# Changing a minibinder against KWG Leptospira, one residue at a time

The target is the protein annotated KWG Leptospira, from Candidatus Accumulibacter, possibly a single domain of it.

Target sequence: MSFFREGMARVWSDGKFGFIDRSGRQVITARFDSAEDFSDGLALVREGEKRKFIDKTGKTVLEASWERVSAFGDGLAAAKDGKLWGYVDKSGKWLIAPRYSYARPFWNGLAAVTDGGRSLWIDRRGTIVWQAQP

Starting binder: QKFKEFLEDFREMVRDFEKIMEKKMIKAFKEFKKSGDPEAKKIFEKMFKIYMKIMELFLELEEFLEEEEEEFDEEEQ

Predicted starting complex, target first:
């Protein structure tokens, strides 16, 4: 059973994902092969072979052509381009160019990343806030 | 099929764990940063390194399961 996130919950119907609101009304009809919960106003879904972020009306906001991408948090999503992770905004622009070997989503102004074998906390500009020693 | 539903339930559990741990780690970091207690910071540093390794392993597991699910769907459906 899916939890509500930002007033929306995923539902599985006839082999596809859709979304309901808290009253149980199906706001986004079941049509996706995979779906993540809404986060920061957007949800990552897959329809066929295309991954994309949709808004709460079901409209596509951004096509997700990266090899992997996280949910949005604080206006950014971690995205993998080749072997390295960076962060994109909701228009798909790199605000932090790919450079990390692993990256977590932003939450409350911070994101955890791995850079050169080191675990770091960074801010939304990519500035190191704290660095774990080797 | 039922195997696909099992994989989706497993992935949902991992996602929920990741969300909970992410928030707790950030809160713990902010608390230790304010406290200035060097022993608490040493413990947090080790926990943070272990946490990041765990999250990287979950990503590897998720990638493996996605590959198996795609092969299963193409051959069975």
């Amino acid at each position: 059973m899916s939890f509500f996130r930002e007033g929306m919950a995923r539902v599985w119907s006839d082999g596809k994902f859709g979304f309901i609101d808290r009253s149980g009304r199906q706001v986004i009809t079941a049509r996706f092969d995979s779906a993540e919960d809404f986060s920061d106003g957007l949800a990552l879904v897959r329809e066929g072979e295309k991954r994309k972020f949709i808004d709460k009306t079901g409209k596509t906001v951004l096509e997700a052509s990266w090899e992997r991408v996280s949910a949005f948090g604080d206006g950014l999503a971690a995205a993998k381009d080749g072997k390295l992770w960076g962060y994109v905004d909701k228009s798909g622009k790199w605000l932090i160019a790919p450079r990390y070997s692993y990256a977590r989503p932003f939450w409350n102004g911070l994101a955890a990343v791995t850079d050169g074998g080191r675990s770091l906390w960074i801010d939304r500009r990519g500035t190191i806030v704290w660095q774990a020693q080797p | 099929q039922k195997f696909k539903e099992f994989l989706e339930d497993f992935r949902e559990m991992v996602r929920d764990f990741e969300k909970i741990m992410e928030k707790k780690m950030i809160k713990a970091f902010k608390e230790f940063k304010k406290s200035g207690d060097p022993e608490a910071k040493k413990i947090f540093e080790k926990m943070f390194k272990i946490y990041m390794k765990i999250m990287e392993l979950f990503l590897e597991l998720e990638e493996f399961l996605e590959e198996e699910e795609e092969e299963f769907d193409e051959e069975e459906q």

Every structure and every gain or loss in binding described here comes from a computational prediction, and none has been measured.

## 1. Phe48→Met

Phe48→Met, in the binder's second helix, comes out behind the starting design in the prediction. The phenylalanine ring sits among the target's Ala112, Ser119, Leu120, Trp121 and Trp130. Methionine keeps most of these neighbours but loses Leu120, and the binder's Phe29 slips off the target's Val129. A flexible chain probably fits the space beside the tryptophans less well than a flat ring does.

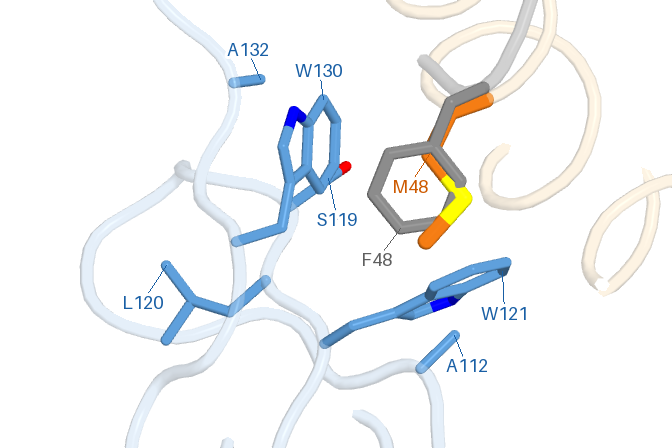
Phe48→Met, with the old side chain in gray, the new one in orange and target residues, including Leu120, Trp121 and Trp130, in blue. Throughout, dashed lines are the polar contacts of just the one model drawn; only those that persist from model to model count as bonds in the text.

## 2. Glu63→Asn

With Glu63→Asn, the candidate is predicted to be about level with the starting design. The glutamate, late in the second helix, lies against the target's Arg68. Asparagine stays there and adds a hydrogen bond to it, while the binder's Glu56 loses its bond to the target's Thr114. A neutral polar group seems adequate here, but brings no advantage, so glutamate stays.

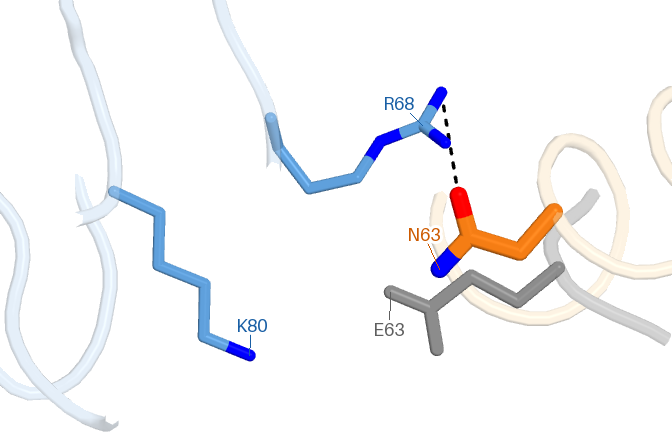
Glu63→Asn beside the target's Arg68 and Lys80.

## 3. Met55→Arg

The prediction puts Met55→Arg behind. In the second helix, Met55 rests against the target's Tyr102 and Arg104, and its backbone hydrogen-bonds to the tyrosine. Arginine loses these contacts and brings a positive charge close to Arg104, and the whole binder shifts on the target. Repulsion, together with the lost packing, is the likely cause.

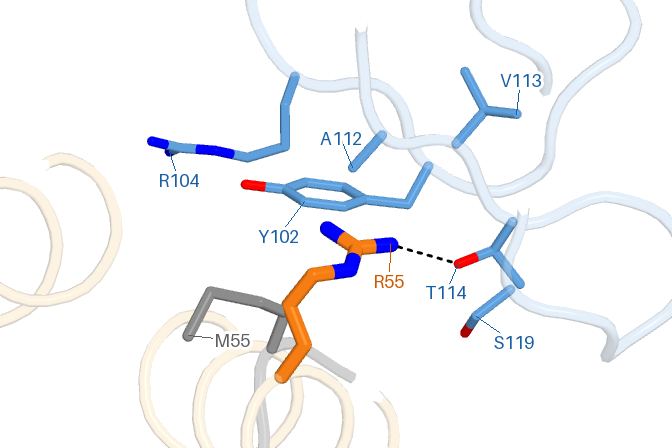
Met55→Arg near the target's Tyr102 and Arg104, with the old binder laid onto the new pose.

## 4. Lys23→Thr

Lys23→Thr makes no real difference in the prediction and is not kept. From the first helix, the long lysine chain lies against Trp107 in a target loop, which the shorter threonine only grazes. The contact appears dispensable, perhaps because the binder's Ile26 also covers that tryptophan.

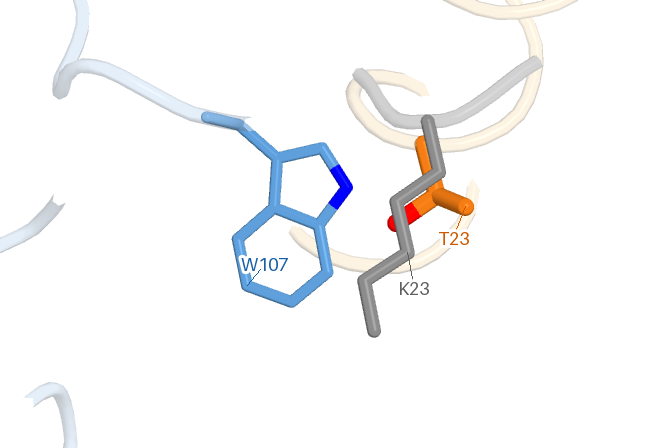
Lys23→Thr next to the target's Trp107.

## 5. Glu18→Ile

Glu18→Ile falls behind in the prediction. This first-helix glutamate lies along the target's Arg104 and forms a salt bridge with it. Isoleucine has no charge to offer and hardly reaches the arginine. New contacts appear farther along the binder, including a hydrogen bond from Lys30 to the target's Asn108, but they apparently do not make up for putting a hydrocarbon where an acid met a base.

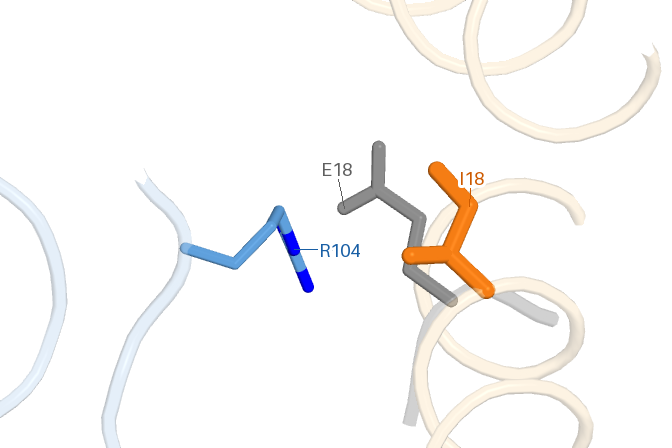
Glu18→Ile beside the target's Arg104.

## 6. Phe48→Ser

The candidate carrying Phe48→Ser comes out roughly even in the prediction. Serine gives up most of the ring's packing, keeping only the target's Trp130, but its hydroxyl hydrogen-bonds to the target's Ser119 and Trp121. Those bonds may compensate for the missing ring, which would explain why a small polar residue holds up where methionine does not. With no gain, phenylalanine remains.

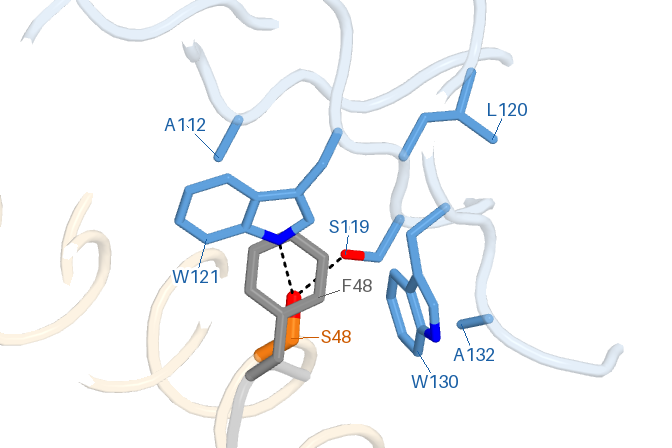
Phe48→Ser among the target's Ser119, Trp121 and Trp130.

## 7. Arg15→His

Arg15→His leaves the prediction essentially unchanged, and is not carried forward. In the first helix, Arg15 makes a salt bridge with the target's Glu36 but also sits near the like charge of the target's Arg68. Histidine has only a marginal contact with Glu36 and avoids the repulsion. Losing an attraction and a repulsion together may simply cancel out.

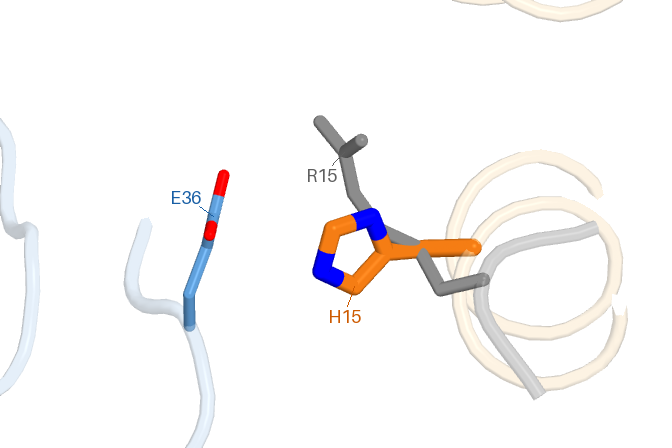
Arg15→His facing the target's Glu36.

## 8. Glu63→Gln

Glu63→Gln lands neither ahead nor behind in the prediction. Glutamine lies against the target's Arg68 much as glutamate does. Elsewhere, the binder's Glu18 loses its salt bridge to the target's Arg104, and its Glu56 loses the bond to the target's Thr114, without a net cost. Since both amides are tolerated, position 63 does not seem to need a charge. The starting design remains the best design so far.

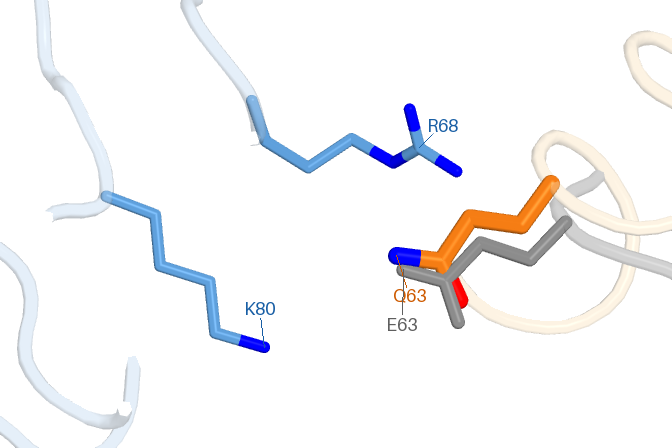
Glu63→Gln with the target's Arg68 and Lys80.

## 9. Glu45→Leu

In the prediction, Glu45→Leu comes out behind. The glutamate, in the second helix, touches the target's Trp130. Leucine keeps that contact and adds the target's Ala132, with nothing lost elsewhere, so the contacts do not explain the result. Extra hydrophobic contact is no guarantee of a better design.

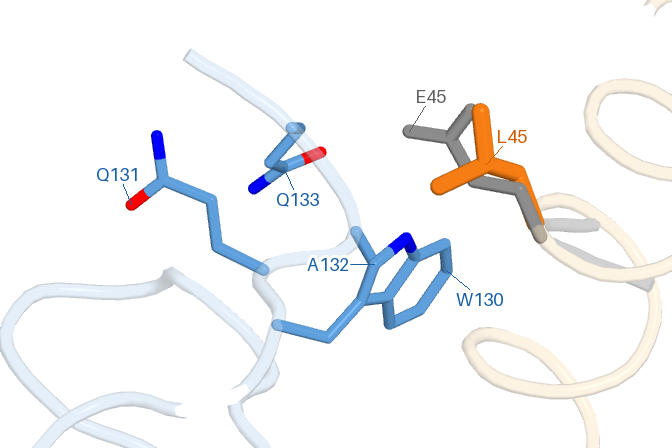
Glu45→Leu near the target's Trp130 and Ala132.

## 10. Glu56→Asn

Glu56→Asn trails the best design so far in the prediction. From the second helix, Glu56 leans on the target's Tyr102 and hydrogen-bonds to its Thr114. The shorter, neutral asparagine keeps the tyrosine but loses the threonine. That may contribute, though the same bond disappears without penalty in both candidates changed at position 63, so it is unlikely to be the whole story.

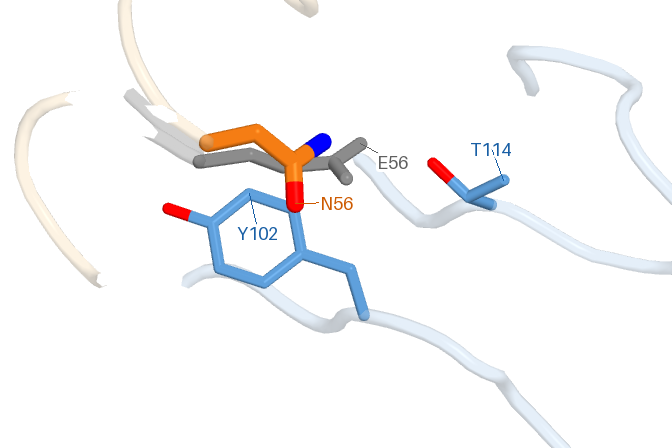
Glu56→Asn beside the target's Tyr102 and Thr114.

## 11. Phe48→Ala

Phe48→Ala ends up behind in the prediction. Alanine makes no lasting contact with the patch around the target's Trp121 and Trp130, and the binder's Phe29 again loses the target's Val129. The comparison with serine is instructive: both remove the ring, but only serine offers hydrogen bonds in its place, which plausibly accounts for the difference.

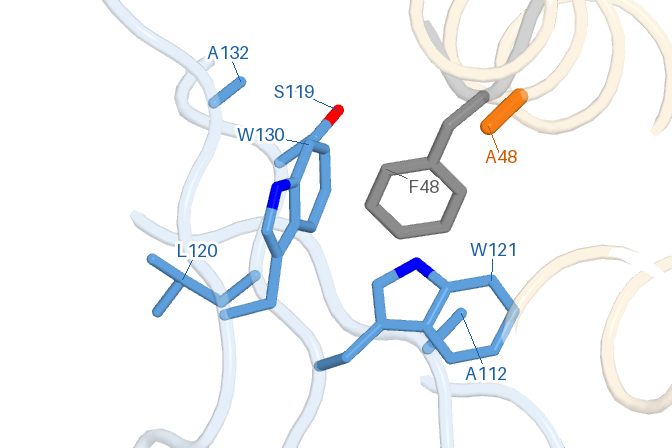
Phe48→Ala opposite the target's Ala112, Ser119, Leu120, Trp121 and Trp130.

## 12. Phe48→Lys

The prediction places Phe48→Lys behind the best design so far. Lysine runs along the target's Leu120, Trp121 and Trp130 and hydrogen-bonds to the Leu120 backbone, but loses Ala112 and Ser119. Bringing a charge into this largely nonpolar patch probably costs more than the bond returns. Across the variants, the site seems to accept a well-fitted ring or a small, hydrogen-bonded hydroxyl, but neither a flexible chain nor a bare methyl.

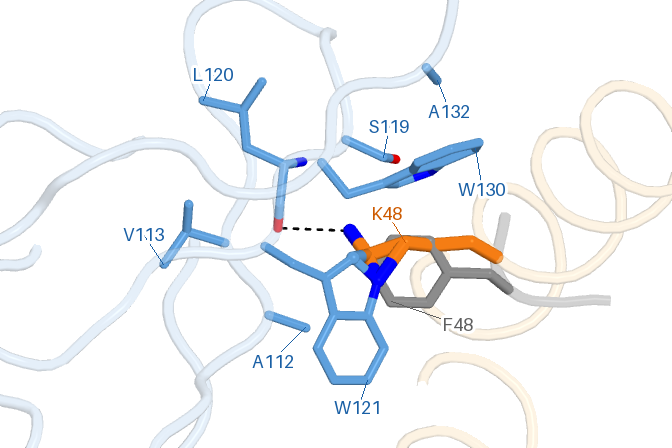
Phe48→Lys against the target's Leu120, Trp121 and Trp130.

## 13. Glu8→His

Glu8→His comes out ahead in the prediction and becomes the best design so far. Near the start of the first helix, the glutamate forms a salt bridge with the target's Arg10 and touches its Phe17. Histidine gives up the bridge and sets its ring against both Phe17 and the target's Trp12. That aromatic pair probably suits a ring better than a carboxylate, and the target's Arg10 still has the binder's Glu12 as a partner. The gain comes despite the binder's Glu18 losing its salt bridge to the target's Arg104.

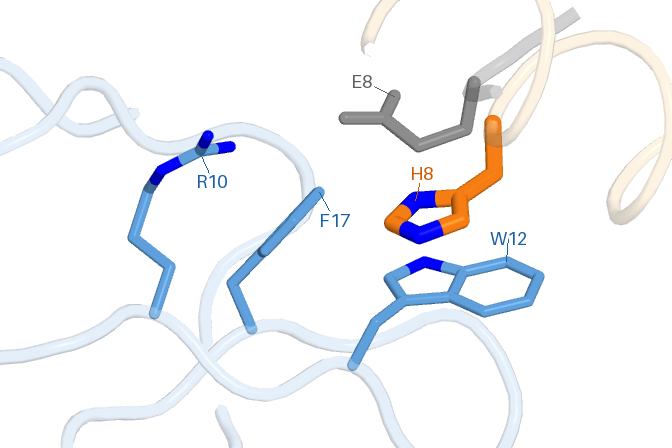
Glu8→His with the target's Arg10, Trp12 and Phe17.

## 14. Glu12→Tyr

Made on the His8 design, Glu12→Tyr comes out behind in the prediction. The binder's Glu12, one turn along from His8, forms a salt bridge with the target's Arg10. Tyrosine touches much more, reaching the target's Arg10, Phe17, Ala35 and Glu36 and hydrogen-bonding to the Ala35 backbone. With Glu8 already gone, however, this change removes the arginine's remaining acidic partner on the binder, which may matter more than the added packing.

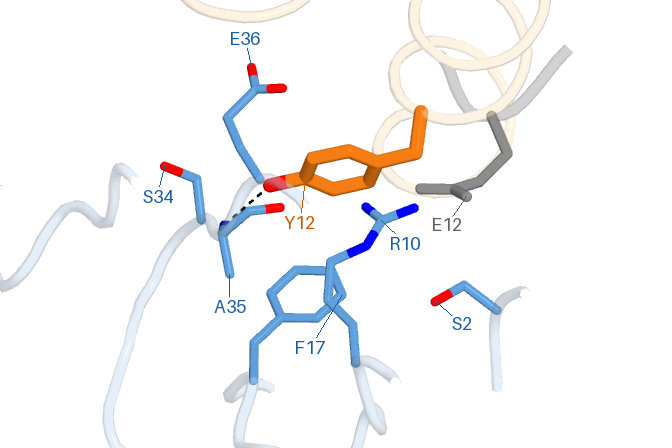
Glu12→Tyr among the target's Arg10, Phe17, Ala35 and Glu36.

## 15. Leu59→Asp

Leu59→Asp is predicted to fall behind the His8 design. This second-helix leucine lies against the target's Arg68 and Tyr102. Aspartate hydrogen-bonds to the tyrosine and forms a salt bridge with the target's Arg104, but leaves Arg68. The binder's Glu66 also loses its bridge to Arg68, and its Glu56 the bond to the target's Thr114. The new polar contacts may not repay these losses and the cost of stripping water from a carboxylate.

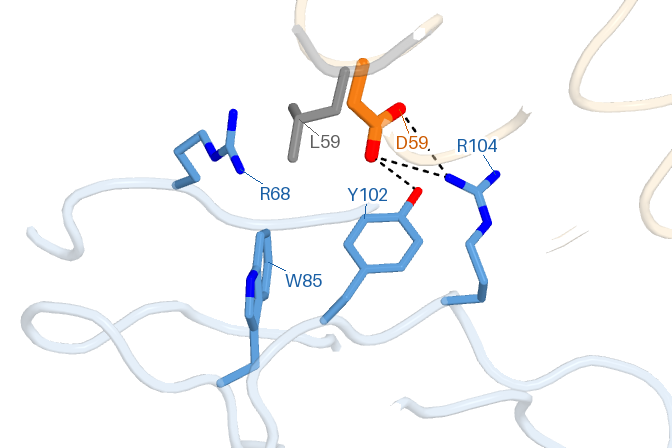
Leu59→Asp near the target's Arg68, Tyr102 and Arg104.

## 16. Lys49→Leu

With Lys49→Leu, the candidate comes out far behind in the prediction. In the best design so far, this second-helix lysine lies along Ala132 and Pro134 at the end of the target chain and hydrogen-bonds to the backbone of Gln133 and Pro134. Leucine keeps only Ala132, and the binder's Phe44 loses touch with the target's Trp121. The lysine probably secures the target's tail through its reach and its terminal amine, and leucine can supply neither.

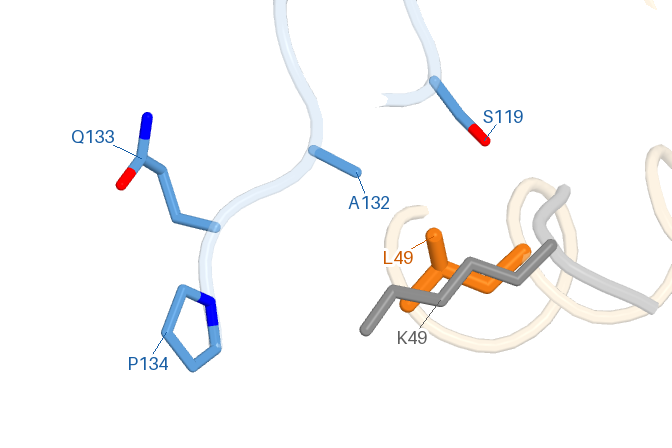
Lys49→Leu beside the target's Ala132, Gln133 and Pro134.

## 17. Glu22→Asp

Glu22→Asp moves ahead of the His8 design in the prediction and is kept. Both acids form a salt bridge from the first helix to the target's Arg104, so the chemistry is preserved with a shorter side chain. Just along the helix, the binder's Ile26 now reaches the target's Leu110, and its Lys27 meets the target's Trp107. The shorter acid may let this stretch settle more snugly, although the contacts only suggest it.

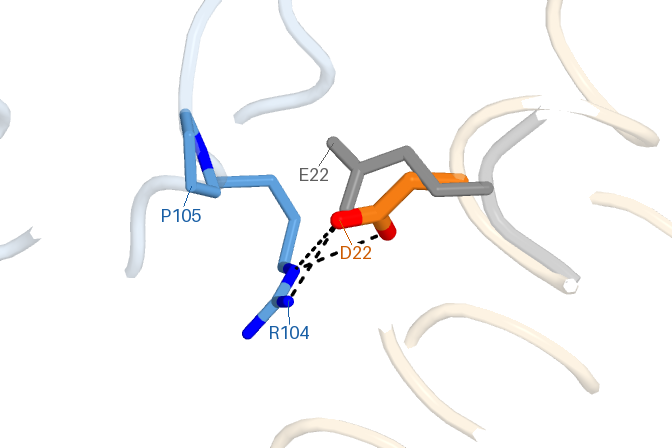
Glu22→Asp next to the target's Arg104 and Pro105.

## The final design

The best design overall carries Glu8→His + Glu22→Asp. It comes out far ahead of the starting design in the prediction, and its interface is modelled with confidence.

Final binder: QKFKEFLHDFREMVRDFEKIMDKKMIKAFKEFKKSGDPEAKKIFEKMFKIYMKIMELFLELEEFLEEEEEEFDEEEQ

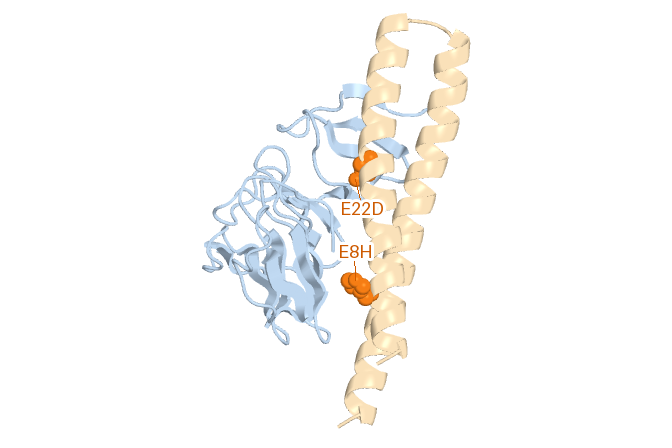
The whole final complex, with the target in pale blue, the binder in pale orange and the side chains that differ from the start as orange spheres.

## What this target wants from a binder

The predictions favor a hydrophobic centre over the target's Leu110, Trp121 and Trp130, supplied by the binder's Met25, Ile26, Phe29, Phe44 and Phe48. Only position 48 among these is tested: serine can match phenylalanine, while methionine, alanine and lysine fall behind. Beside the target's Tyr102, they favor keeping the binder's nonpolar Met55 and Leu59 and its Glu56.

Around that centre, the predictions favor specific partners. Binder position 49 wants a long hydrogen-bond donor such as lysine for the target's terminal backbone, and position 8 does better with a histidine ring against the target's Trp12 and Phe17. Acids suit binder position 12, facing the target's Arg10, and positions 18 and 22, near its Arg104, with aspartate preferred at 22. Binder positions 15, 23 and 63 tolerate the polar replacements tried.

The changes to avoid, on these predictions, are a positive charge at binder position 55 next to the target's Arg104, a charged group at 48 or 59, and a hydrophobic or aromatic replacement for the charged side chains at 12, 18, 45 or 49, even when it adds contacts.